# Minibinder design against a Parasutterella RelE/ParE toxin

The target was a type II toxin-antitoxin system RelE/ParE family toxin from Parasutterella.

Target sequence: MDKVKTSLIEAEKGSQLFEIEFANQKALDELVMLPTAIRAKCFYLLERMKVDGPNLGEPFTKKIAGTGSLFEIRAKALEGIGRCIYCVCVQKRIVILHSFVKKTQKTPAKNLEIALKRYKEFINDNY

Starting binder sequence: MDYEKRFSDPSSFFDMFLDLIELIKQVEENGGSEEEKEEAKEMFEFFFEQFKKIFKKMSEEERLRVYIRIKEKLR

Predicted starting complex, target first:
């Protein structure tokens, strides 16, 4: 099986298509349970990332300093500010790790710890 | 159940599209800024284009269910 040839064919058909995965059921549940307007913006940005790539740039996405591998979606809506922490894996995979509503201007360190834990678990489970 | 198939299932994608319709109503009712209105329009156009791709793959029965849900939401 020619993995490189298959990947080129898929990329040509999809024109830089990425796929969205969730690290686990909790990560999916968190996104679905976001308030409606925040959820709508998150889904919109995820759909754009499938086509335009995972780094949409400010104000929509931002690399999380000190992590090397993690990014966050920023979804500002009437209900508040939603955050979705994700990573980009090989083969054009975007993995959603943790979603929450930011109640303050600072992102609590606990949310980053949750995302990092799920990242490590996801990587280990796939090997 | 719906949660597990949200991005790959036509019914779940339709639920996301309904969320967008609600966001658009909120922007219009709350007198959103010109930037918010333009963003909502861009979001709608993008989602609608993706919806058309999914809709073409639906069976006639799935399409009917979507039409019924749309009519119920719009009343």
């Amino acid at each position: 099986m020619d993995k490189v040839k298959t990947s080129l064919i898929e990329a040509e058909k999809g024109s830089q298509l990425f796929e969205i995965e969730f690290a686990n059921q909790k990560a999916l549940d968190e996104l679905v349970m976001l308030p409606t307007a925040i959820r709508a913006k998150c889904f919109y940005l995820l759909e754009r990332m499938k086509v335009d790539g995972p780094n949409l740039g400010e104000p929509f996405t931002k690399k999380i300093a000190g992590t090397g591998s993690l990014f966050e979606i920023r979804a500002k809506a009437l209900e508040g500010i939603g955050r979705c922490i994700y990573c980009v894996c090989v083969q054009k995979r975007i993995v959603i790790l943790h979603s929450f509503v930011k109640k303050t201007q600072k992102t609590p360190a606990k949310n980053l710890e949750i995302a990092l834990k799920r990242y490590k678990e996801f990587i280990n489970d796939n090997y | 159940m719906d949660y597990e198939k949200r991005f790959s299932d036509p019914s779940s994608f339709f639920d996301m599209f309904l969320d967008l319709i609600e966001l658009i109503k909120q922007v219009e009712e709350n007198g959103g800024s010109e930037e918010e209105k333009e963003e909502a329009k861009e979001m709608f156009e993008f989602f609608f284009e993706q919806f058309k791709k999914i809709f073409k793959k639906m069976s006639e029965e799935e399409r009917l269910r979507v039409y019924i849900r749309i009519k119920e939401k719009l009343r």

All structures and binding changes here were computed by a model that assessed predicted interfaces, and none was measured.

Trial 1. The binder mutations M16R/Q26M were predicted to boost binding over the starting design. In the first helix, Arg16 kept methionine's contact with target Phe43 and added a salt bridge to Glu47, despite lying near the target's positive Lys50. Gln26 had only grazed the target, whereas Met26 packed against its Thr36, Ala37, Leu78 and Glu79. The pose shifted, and either mutation could have supplied the gain. Both entered the reference, the best design so far and the basis for the next trial.

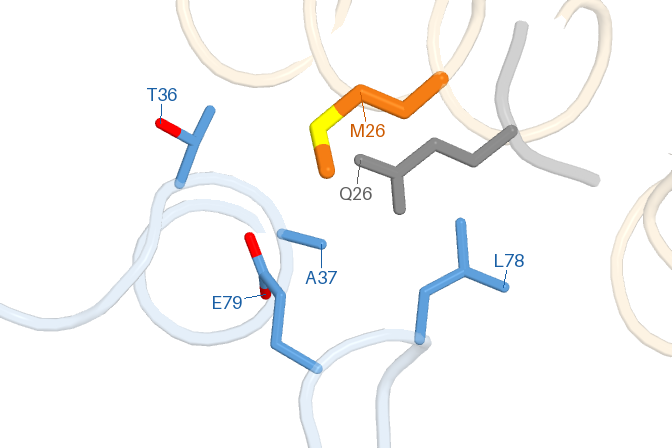
Q26M beside target Thr36, Ala37, Leu78 and Glu79, with the old side chain gray, the new one orange and target residues blue. The close-ups each come from a single predicted structure, whose polar contacts are dashed; the discussion ignores those that don't recur across predictions.

Trial 2. With R16K/E36T/E62Q, predicted binding was weaker than for the reference. Binder Lys16 retained the contact with target Phe43 and the salt bridge to Glu47, while binder positions 36 and 62 still made little or no contact. Elsewhere, binder Phe7 lost target Lys50, and binder Met26 lost target Ala37 and Glu79. That lost packing may have outweighed a new contact between binder Met43 and target Ala40. The mutations were dropped.

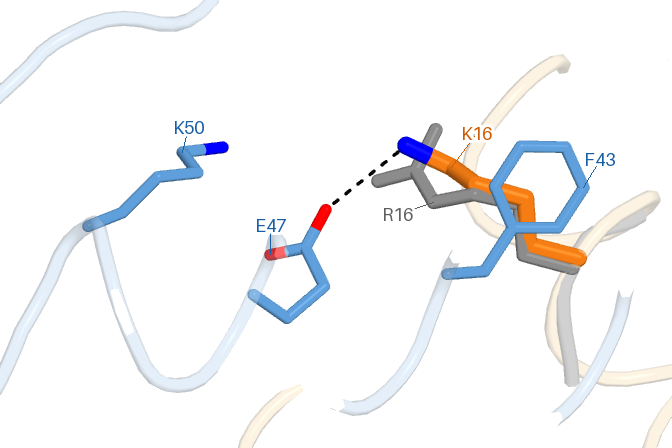
R16K with target Phe43, Glu47 and Lys50.

Trial 3. L23V/V27I/E62I left predicted binding about unchanged. In a shifted pose, binder position 23 traded target Ala40 for Thr36, position 27 stayed against target Leu78, and Ile62 in the third helix reached target Lys3 and Val4. Other contacts along the first helix disappeared, perhaps cancelling any gain. The reference stood.

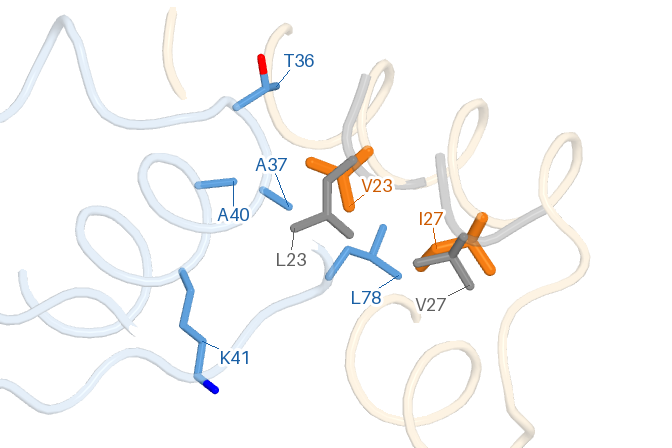
L23V/V27I with target Thr36, Ala37, Ala40, Lys41 and Leu78.

Trial 4. The predicted effect of Y3S/R16F/K53H was negative. The model could not place this binder reliably, so its contacts were unknown. In the reference, Tyr3 in the N-terminal loop had lain against target Phe22, Asn24, Gln25 and Leu28, while binder Lys53 had no steady partner. Losing the tyrosine ring or the Arg16 salt bridge could explain the result. None of the three was kept.

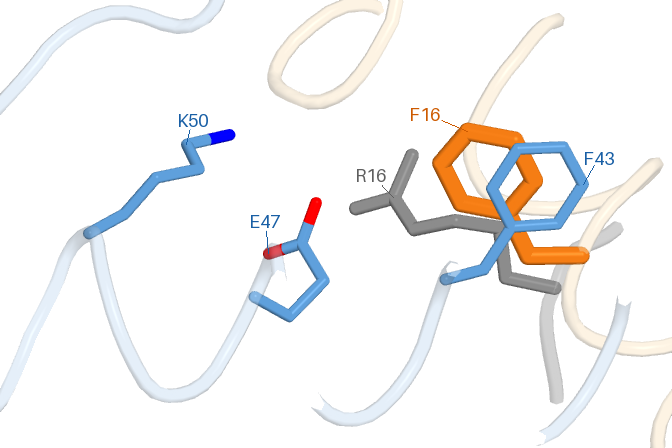
R16F with target Phe43, Glu47 and Lys50.

Trial 5. F46M was expected to hurt binding. Phe46, in the binder's second helix, had rested on target Tyr44, Glu47 and Arg48. As the pose moved, methionine reached target Val4 and Leu8 but lost Arg48. A flat, rigid ring probably suited this patch better than a flexible chain, and Phe46 stayed.

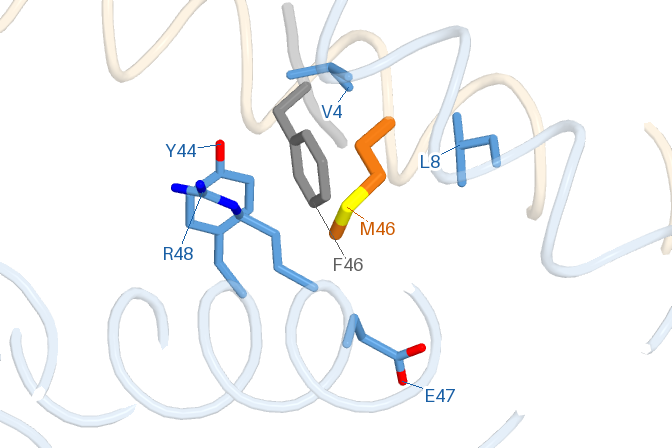
F46M with target Val4, Leu8, Tyr44, Glu47 and Arg48.

Trial 6. Y3H/F13M/D19F made the design more likely to bind, by the model. In the first helix, Phe19 gave up aspartate's salt bridge to target Arg39 but packed against both Arg39 and Phe43. In the shifted pose, binder Glu22 took over that salt bridge, and binder Ser8 hydrogen-bonded to target Lys50. His3 kept most of tyrosine's neighbours, while Met13 only brushed target Glu47. The added aromatic packing was a plausible cause, though no mutation was tested alone. All three joined the reference.

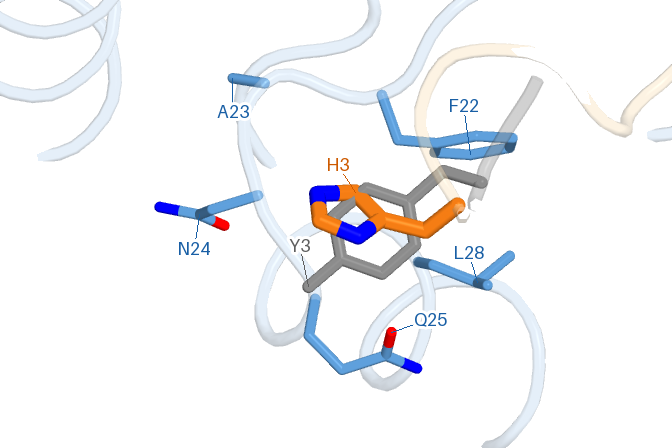
Y3H with target Phe22, Asn24, Gln25 and Leu28.

Trial 7. E4L was predicted to diminish binding sharply. Glu4, in the binder's loop, had made no steady contact. Leucine touched target Leu28, while neighbouring His3 lost target Asn24. These small changes did not explain so large a drop, and Glu4 was retained.

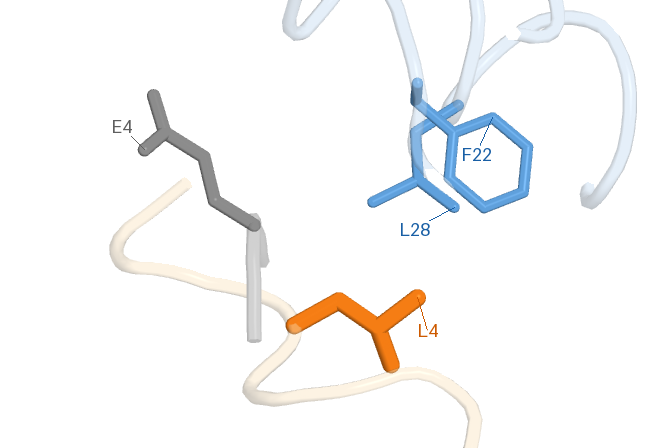
E4L near target Phe22 and Leu28, with the old binder laid onto the new pose.

Trial 8. Predicted binding was much weaker with F7P/E36D/F47L. Binder Phe7 had reached from the loop to target Ile20, Phe22, Phe43, Leu46 and Lys50, and proline kept only Phe22. The pose shifted, and binder His3 and Ser8 also lost contacts. Binder Asp36 remained peripheral, while Leu47 lay against target Tyr44 and Glu47. Vacating the largely hydrophobic patch under Phe7 seemed the likeliest cause, although it was not isolated. The set was discarded.

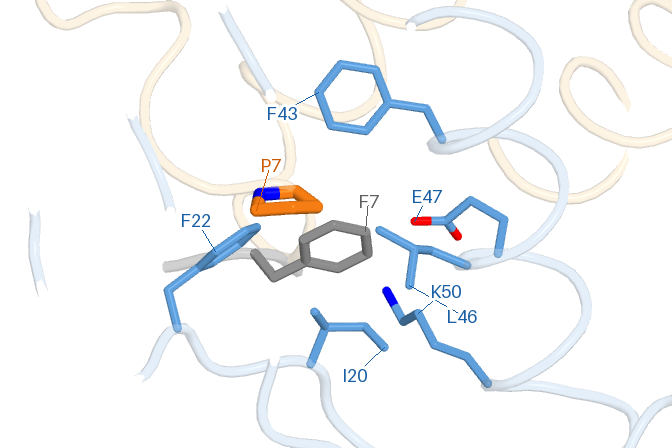
F7P with target Ile20, Phe22, Phe43, Leu46 and Lys50.

Trial 9. M43E had a strongly negative predicted effect. Met43, in the binder's second helix, had packed against target Lys41 and Tyr44, and the variant yielded no dependable complex. Although glutamate can pair with lysine, this site apparently needed a nonpolar side chain against the tyrosine ring and the lysine's hydrocarbon stem. Met43 was kept.

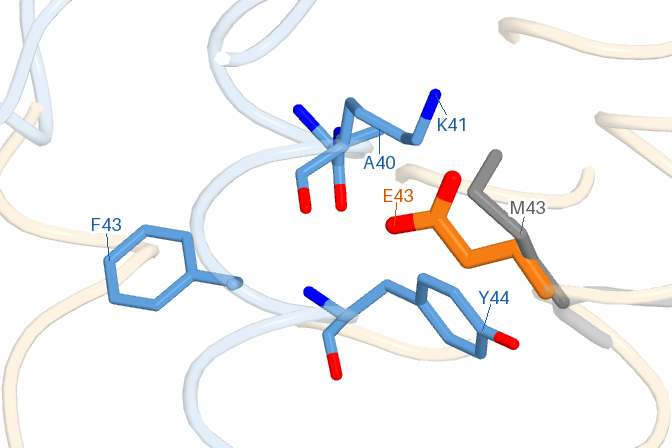
M43E laid onto the earlier design's pose, near target Ala40, Lys41, Phe43 and Tyr44.

Trial 10. With F46E, the design was far less likely to bind, by the model, and its placement was uncertain. Any attraction to target Arg48 apparently failed to make up for the ring's packing, and target Glu47 may have repelled the new carboxylate. Together with F46M, this suggested a preference for an aromatic residue here. The reference did not change.

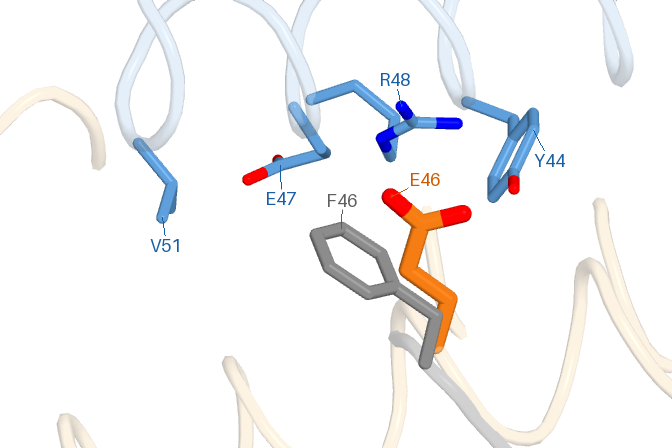
F46E laid onto the earlier design's pose, near target Tyr44, Glu47, Arg48 and Val51.

Trial 11. F7W/R16Y/E39Q was expected to hurt binding greatly. No reliable bound structure emerged. The mutations removed the charges behind two salt bridges, binder Arg16 to target Glu47 and binder Glu39 to target Lys41, and tryptophan may have been too bulky for the Phe7 site. These effects could not be separated, and nothing was carried forward.

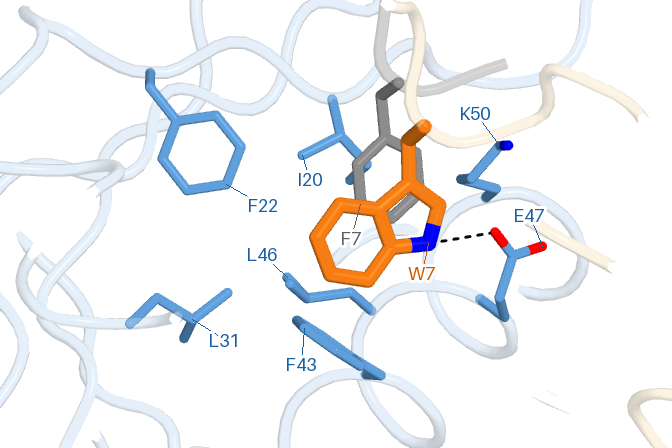
F7W with target Ile20, Phe22, Leu31, Phe43 and Leu46.

Trial 12. For F47K, predicted binding was far weaker. Binder Phe47 had packed only against target Glu47 in the reference, so a salt bridge was conceivable, yet the model found no convincing arrangement. That limited contact did not account for the size of the loss; the ring may also have supported packing between the binder's own helices. Phe47 remained.

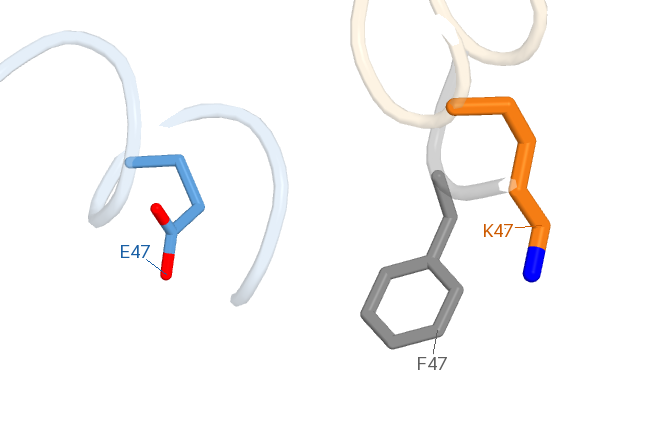
F47K with target Glu47.

Trial 13. The predicted effect of R6F was positive. Arg6, in the binder's loop, had lacked a steady partner, whereas phenylalanine settled against target Phe22, Leu28 and Phe43. It probably helped by covering more of the hydrophobic surface beside binder Phe7. Binder Met26 also regained target Glu79, though the hydrogen bond from binder Ser8 was lost. R6F was added to the reference.

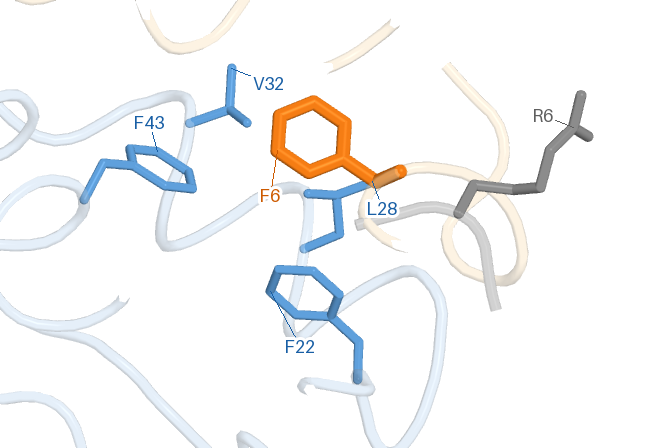
R6F with target Phe22, Leu28, Val32 and Phe43.

Trial 14. F19Y was roughly neutral for predicted binding. Tyrosine met target Arg39 and Phe43 just as phenylalanine had, and binder Leu20 gained packing with target Ala40. The ring seemed to be what mattered, with the hydroxyl adding little. The reference kept Phe19.

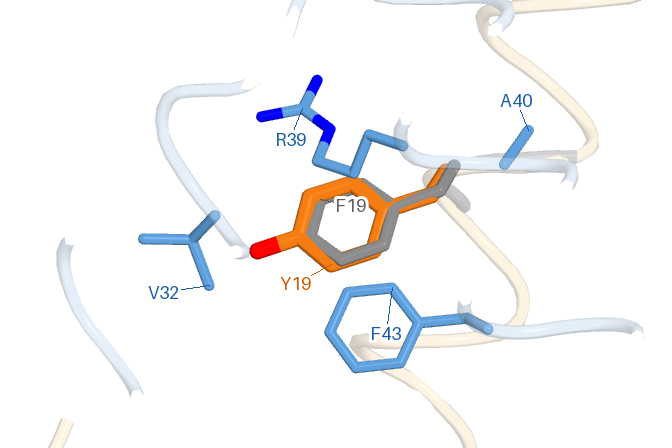
F19Y with target Val32, Arg39, Ala40 and Phe43.

Trial 15. F19Y/L23V/E36P was predicted to diminish binding. Tyr19 kept the ring's contacts, Val23 again exchanged target Ala40 for Thr36, and Pro36 packed against target Leu78. Despite some gains elsewhere, binder Phe7 lost target Lys50 and binder Met43 lost target Ala40. Since F19Y alone had been neutral, the other mutations were likelier causes: valine has a shorter reach than leucine, and proline can distort a helix. The set was not adopted.

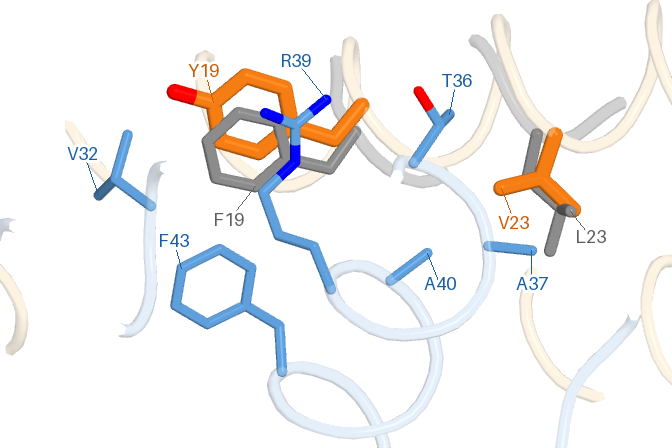
F19Y/L23V with target Thr36, Ala37, Arg39, Ala40 and Phe43.

Trial 16. L20V was expected to help binding. Both leucine and valine at this first-helix position only skimmed target Ala40, so direct contact did not explain the gain. Binder Phe47 regained target Phe43, suggesting that the smaller side chain let nearby residues settle differently. The mutation was kept.

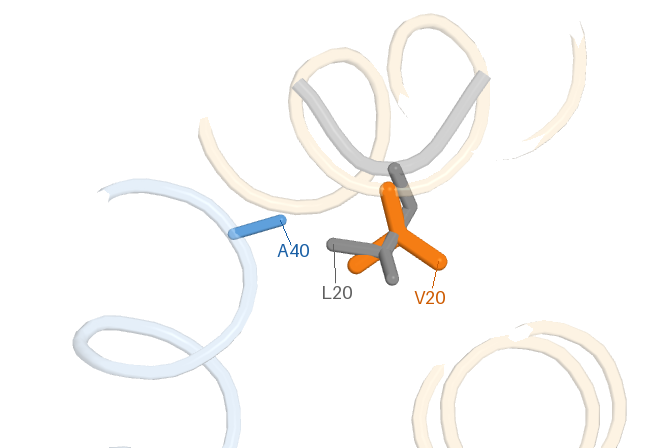
L20V with target Ala40.

The best design came from trial 16 and carried Y3H/R6F/F13M/M16R/D19F/L20V/Q26M. Its predicted binding was far stronger than that of the starting design, and its interface was modelled with confidence.

Final binder sequence: MDHEKFFSDPSSMFDRFLFVIELIKMVEENGGSEEEKEEAKEMFEFFFEQFKKIFKKMSEEERLRVYIRIKEKLR

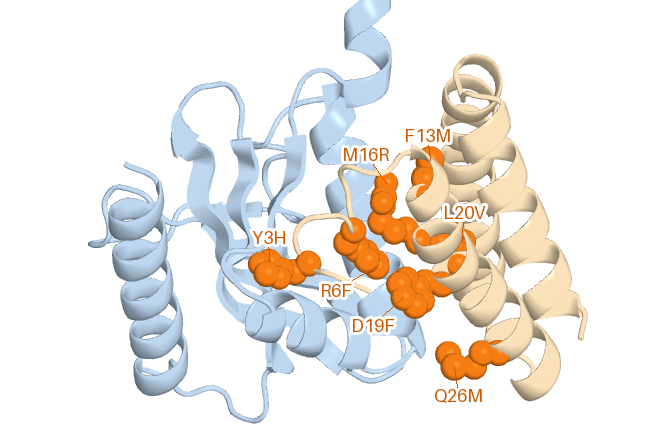
The whole final complex, with the target pale blue, the binder pale orange and side chains that differ from the start shown as orange spheres.

Overall, the predictions favored aromatic and other nonpolar side chains around target Phe22, Phe43 and Tyr44. In the binder's loop, Phe6 and Phe7 covered the patch formed by target Ile20, Phe22, Leu28, Phe43 and Leu46, while His3 hydrogen-bonded to target Gln25. In the first helix, the favored combination was phenylalanine or tyrosine at 19, valine at 20, and the nonpolar Leu23 and Met26 facing target Thr36, Ala37, Ala40 and Leu78. The second helix did best with Met43, Phe46 and Phe47 around target Tyr44. Salt bridges flanked this packing, joining binder Arg16, Glu22 and Glu39 to target Glu47, Arg39 and Lys41, respectively.

The predictions argued against putting a charge at binder positions 43, 46 or 47, even with an opposite charge nearby, and against methionine at 46 or leucine at 4. Replacing binder Phe7 or Arg16 was also disfavored, although those changes were only tested alongside other mutations.